Mutating a minibinder against a T/G mismatch-specific endonuclease

The target is a T/G mismatch-specific endonuclease from Streptomycetaceae.

Target sequence: MGDRANRPDVPPPRDAAARRVMIAQRSVNTRPELALRCALHSLGFRYRVNLPLPGLRRRRADLTFTRWSTAVFVQGCFWHACPQHLHAPKHNAEWWWNKLQHNVRRDEDTDAYLVRLGWLPLRVWEHEAVETAVTKVVEGLAHQGHPRAQEVQERNRRPLSPQPAGRAGSA

Starting binder sequence: MSELKKKFIEFAERAEEEFPDSENEFPLISLAFLIFRLSRDPDYTPEQIDKVVYSFLVNHNIPEEDLERVLKIVAR

All structures and outcomes described here are computed, with each effect judged at a predicted binding interface rather than measured.

What happens when R37F puts a phenylalanine in the binder's second helix? Predicted affinity is far lower than for the starting design. Binder Arg37 forms salt bridges with the target's Glu108 and Asp109, and lies against its Arg105 despite their like charges. With Phe37, the binder cannot be placed reliably on the target. A neutral ring cannot pair with the two acids, which probably outweighs any relief from repulsion. The starting design stays.

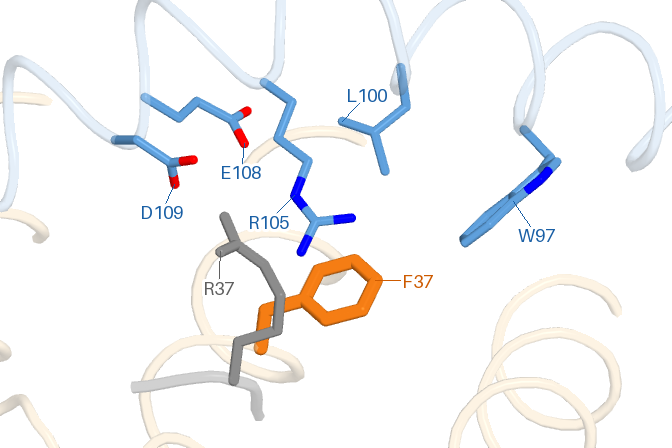
R37F, with the variant laid onto the earlier pose, the old side chain in gray, the new one in orange, and target residues including Arg105, Glu108 and Asp109 in blue. The close-ups each come from a single predicted structure, whose polar contacts are dashed; the description keeps to bonds found in a majority of the models.

How does the binder fare with F8D in the first helix and N59W in the third? This variant is predicted to bind much worse and is dropped. Binder Phe8 rests against the target's Trp96, Trp97 and Leu100, while binder Asn59 hydrogen-bonds to the target backbone at Pro121 and Arg123. The variant has no dependable bound arrangement. Aspartate would bring charge into a hydrophobic patch, and tryptophan cannot reproduce an amide's hydrogen bonding, so either mutation or both could be responsible.

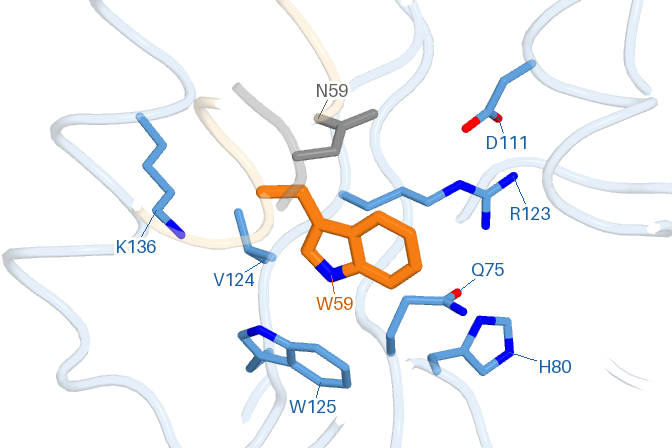
N59W, shown with target residues including Asp111, Arg123, Trp125 and Lys136.

What does Y44E do in the loop between the second and third helices? It is predicted to destabilize the complex, so tyrosine stays. Binder Tyr44 lies across the target's Ala112 and Arg116. Glu44 forms a salt bridge with Arg116 but gives up that packing, and the bridge from binder Glu25 to target Lys90 also disappears. The ring's broad surface seems more useful here than a charge pair.

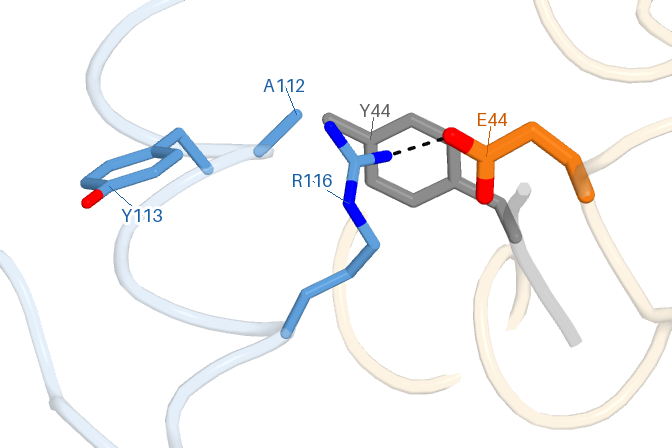
Y44E beside the target's Ala112, Tyr113 and Arg116.

And if F33L replaces a ring in the second helix with leucine? Predicted affinity is lower, and the mutation is left behind. Binder Phe33 sits against the target's Trp97 and Leu100, which Leu33 only grazes. Other contacts shift both ways: binder Asp43 gains a salt bridge with target Arg116, for example, while binder Glu25 loses its bridge with target Lys90. Leucine is hydrophobic too, but probably too small to cover this patch.

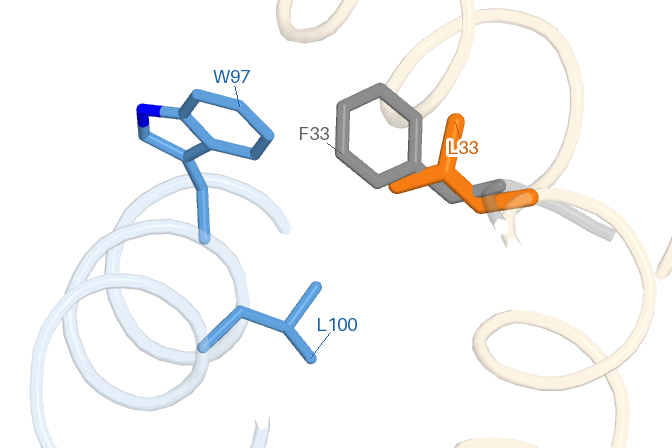
F33L next to the target's Trp97 and Leu100.

Does reversing a loop charge with D43K make a difference? Predicted binding is essentially unchanged. Binder Asp43 hardly reaches the target's Arg116, whereas Lys43 lies against it. The extra contact may be offset by bringing positive charges together, or the position may simply matter little. The starting design remains the best design so far.

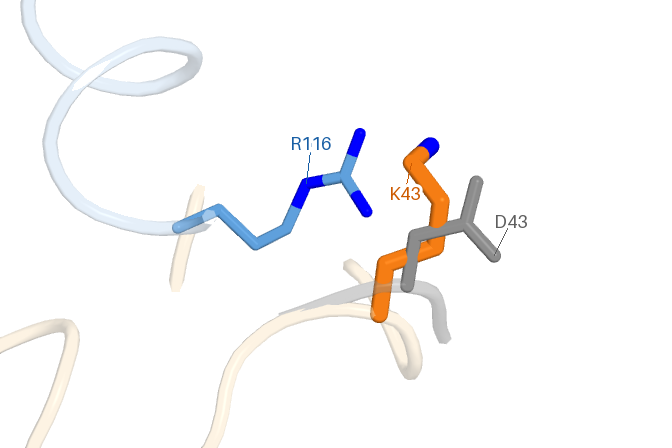
D43K near the target's Arg116.

What comes of enlarging a ring in the third helix with Y54W? The variant is predicted to bind better and becomes the best design so far. Binder Trp54 touches the same target residues as Tyr54, Leu120 and His143, and its larger ring plausibly covers them more fully. Elsewhere, binder Asp43 gains a salt bridge with target Arg116 and binder Ser55 loses its packing against target Pro121, so the effect may not be wholly local.

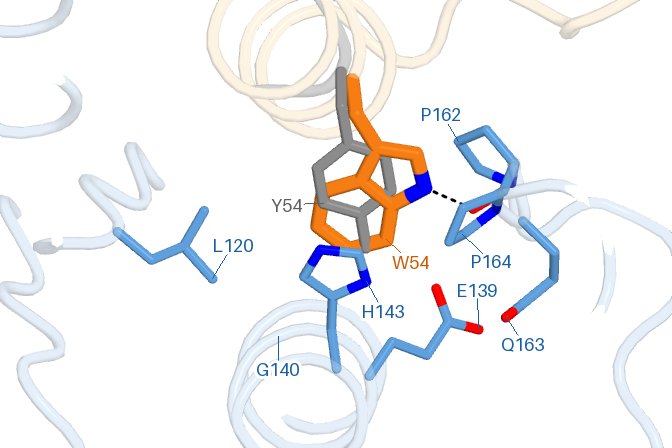
Y54W among target residues including Leu120, Glu139, Gly140 and His143.

With Trp54 in place, what does L4E do in the first helix? It is predicted to stabilize the complex. Binder Leu4 makes only glancing contact with the target's Trp97, while Glu4 forms a salt bridge with the target's Arg105. An underused hydrophobic side chain thus gives way to one with a charged partner, and the acid might also ease the repulsion between Arg105 and binder Arg37. L4E is carried forward with Y54W.

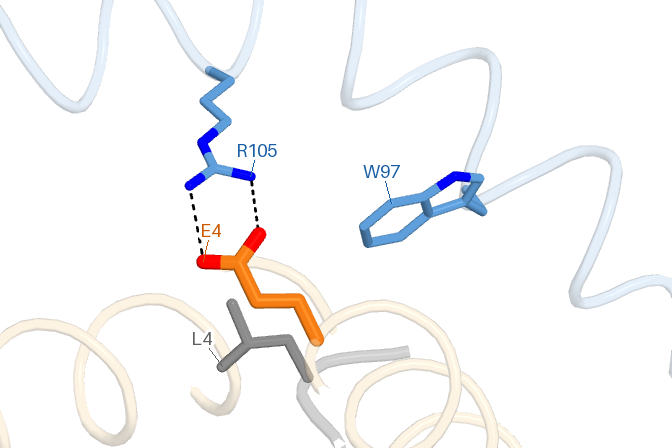
L4E with the target's Trp97 and Arg105.

What if E4R makes that position positive while E47A removes an acid from the third helix? Predicted affinity falls far below that of the best design so far, and neither mutation is kept. Binder Glu4 pairs with target Arg105, whereas binder Glu47 has no consistent partner on the target. The variant's placement is too uncertain to read contacts from. Setting arginine against arginine is the likelier cause, although the paired mutations leave a role for E47A open.

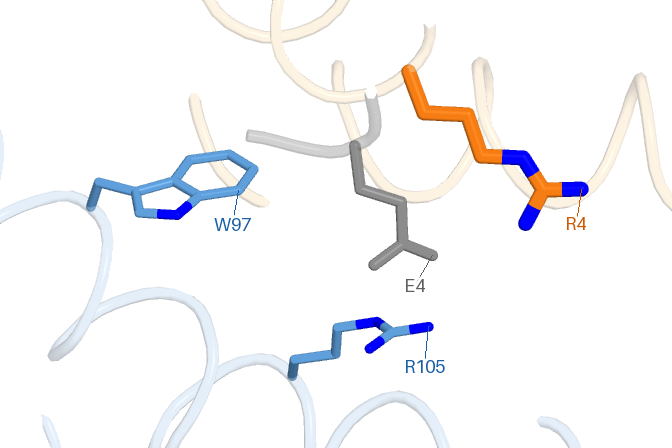
E4R with the target's Trp97 and Arg105.

How about K5E, a charge reversal one residue along the first helix? The variant is predicted to bind about as well as the best design so far, which keeps its lysine. Binder Lys5 forms a salt bridge with the target's Glu94 and leans on its Trp97. Glu5 retains the Trp97 contact but loses the bridge, and binder Glu16 loses a hydrogen bond to the backbone of target His91. This particular charge pair apparently contributes little.

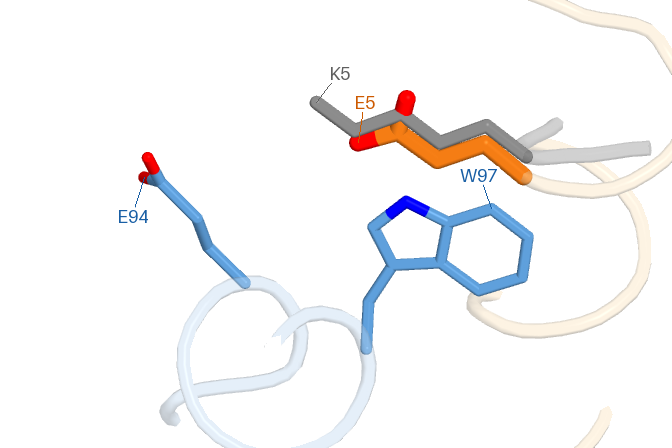
K5E beside the target's Glu94 and Trp97.

What is the effect of F26Y, which adds a hydroxyl to a ring in the second helix? It is predicted to destabilize the complex greatly and is discarded. Binder Phe26 nestles among the target's Trp96, Lys99, Leu100 and Val104, and Tyr26 keeps only Trp96. Binder Leu34 also loses contact with target Glu108. A likely explanation is that this largely nonpolar pocket cannot accommodate the hydroxyl, which displaces the ring.

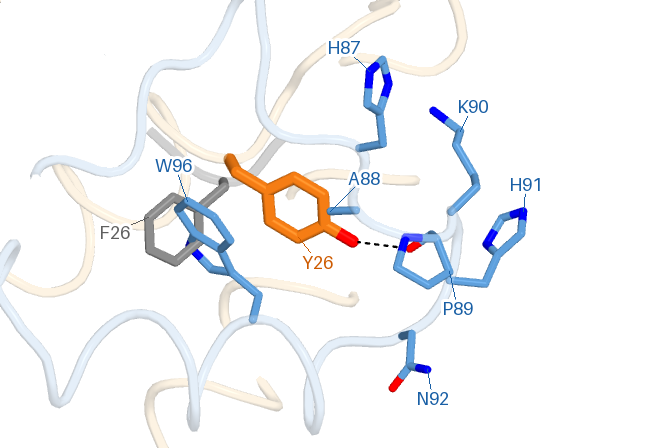
F26Y, shown with target residues including Lys90, His91, Asn92 and Trp96.

What do S55T and V58L do together in the third helix? Predicted affinity is higher, and both join the best design so far. Binder Ser55 hydrogen-bonds to the backbone of target Pro121, while Thr55 instead fits against the target's Leu120 and Pro121. Binder Leu58 keeps valine's contact with target Lys136 and extends to target Glu139. Binder Phe26 also picks up target Leu86. Each new side chain adds a carbon and may fill space better, but their separate contributions are unknown.

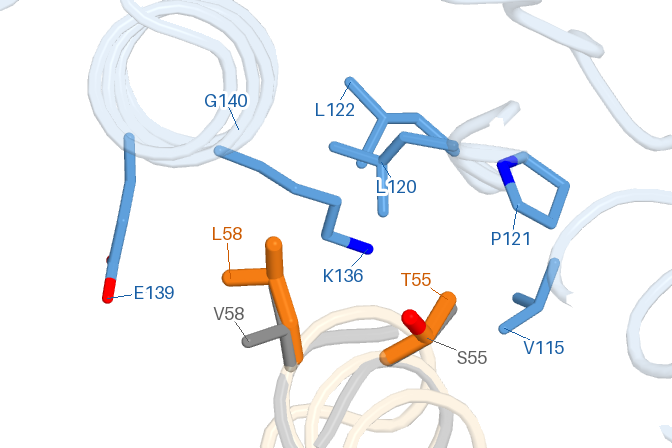
S55T and V58L with target residues including Leu120, Pro121, Lys136 and Glu139.

How does the same helix respond to V52I and N59D? The variant is predicted to bind far worse, and both mutations are set aside. Binder Val52 sits against the target's Ala112 and Val115, and binder Asn59 bonds to the target backbone at Pro121 and Arg123. No trustworthy complex emerges for the variant. Aspartate lacks asparagine's hydrogen-bond donor, and isoleucine may crowd its neighbors. Both variants that replace Asn59 fare badly, but each carries a second mutation.

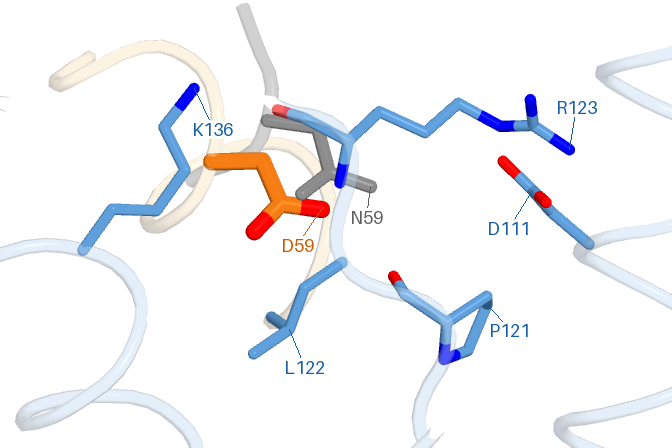
N59D, with the variant laid onto the earlier pose, near target residues including Pro121, Leu122 and Arg123.

What happens when position 52 alone changes, through V52F? Predicted affinity is lower, so valine stays. Binder Phe52 keeps the contacts with target Ala112 and Val115 and adds target Asp111. However, binder Arg37 loses its salt bridge with target Glu108 and its packing against target Arg105, and binder Phe56 also parts from Glu108. The bulky ring seems to disturb its surroundings more than new hydrogen bonds elsewhere can compensate.

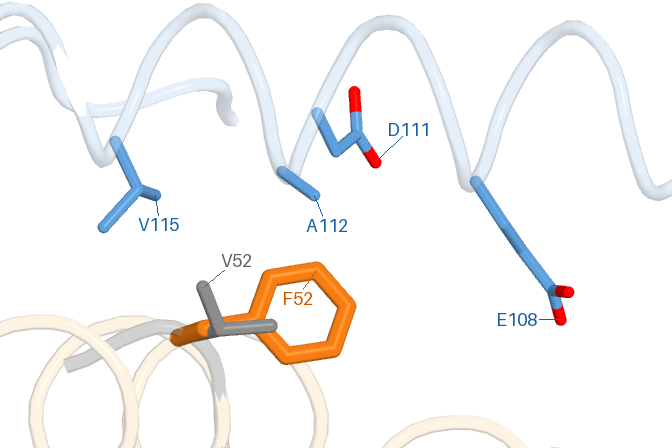
V52F among the target's Glu108, Asp111, Ala112 and Val115.

What does R37Y, a ring with a polar tip, do in the second helix? It is predicted to destabilize the complex severely, and arginine is retained. Binder Arg37 bridges to the target's Glu108 and Asp109, whereas the Tyr37 variant, like the Phe37 one, finds no convincing position on the target. Together they suggest that this site needs positive charge or flexible reach, neither of which a hydroxyl supplies.

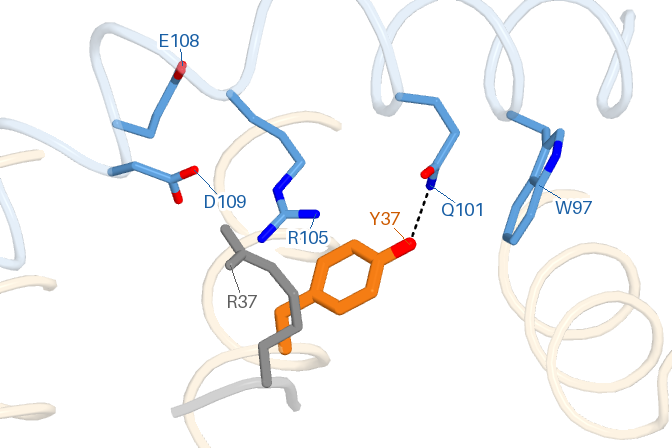
R37Y with target residues including Arg105, Glu108 and Asp109.

And S22T, which adds a methyl group in the loop between the first two helices? This variant is predicted to bind much worse and is not kept. Binder Ser22 only brushes target Lys90, and Thr22 has no consistent target contact, so local contacts do not explain the result. Farther away, despite some new contacts, binder Glu4 loses its bridge to target Arg105, and binder Phe26 loses target Lys99 and Leu100. The branched side chain may reshape the loop and shift the flanking helices.

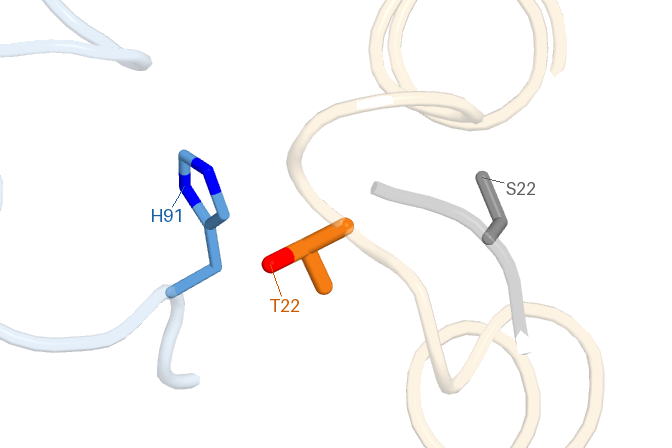
S22T near the target's His91, with the old binder laid onto the new pose.

The best design overall carries L4E, Y54W, S55T and V58L. It is predicted to bind far better than the starting design, and its interface is modelled with confidence.

Final binder sequence: MSEEKKKFIEFAERAEEEFPDSENEFPLISLAFLIFRLSRDPDYTPEQIDKVVWTFLLNHNIPEEDLERVLKIVAR

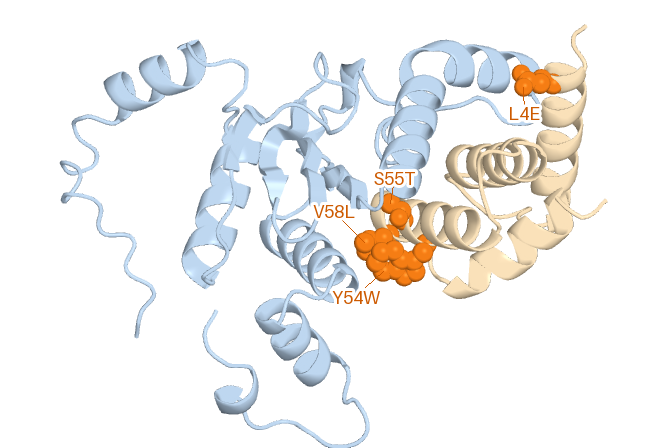
The whole final complex, with the target in pale blue, the binder in pale orange and the side chains that differ from the start as orange spheres.

What, then, does this target want from a binder? The predictions favor phenylalanines at binder positions 26 and 33, alongside Phe8, over the target's hydrophobic patch of Trp96, Trp97 and Leu100. Next to it they favor matched charges, with binder Arg37 facing target Glu108 and Asp109, and binder Glu4 facing target Arg105.

Farther along, they favor binder Tyr44 against target Ala112 and Arg116, a compact Val52 against target Ala112 and Val115, and the large Trp54 ring against target Leu120 and His143. Binder Thr55 and Leu58 help as a pair. Binder Asn59 supplies an amide for the target backbone, though neither it nor Phe8 is tested alone.

The predictions tolerate charge reversal at binder positions 5 and 43. They argue against an aromatic ring at 37 or 52, a hydroxyl on the ring at 26, leucine at 33, glutamate at 44, threonine at 22 and, probably, a positive charge at 4.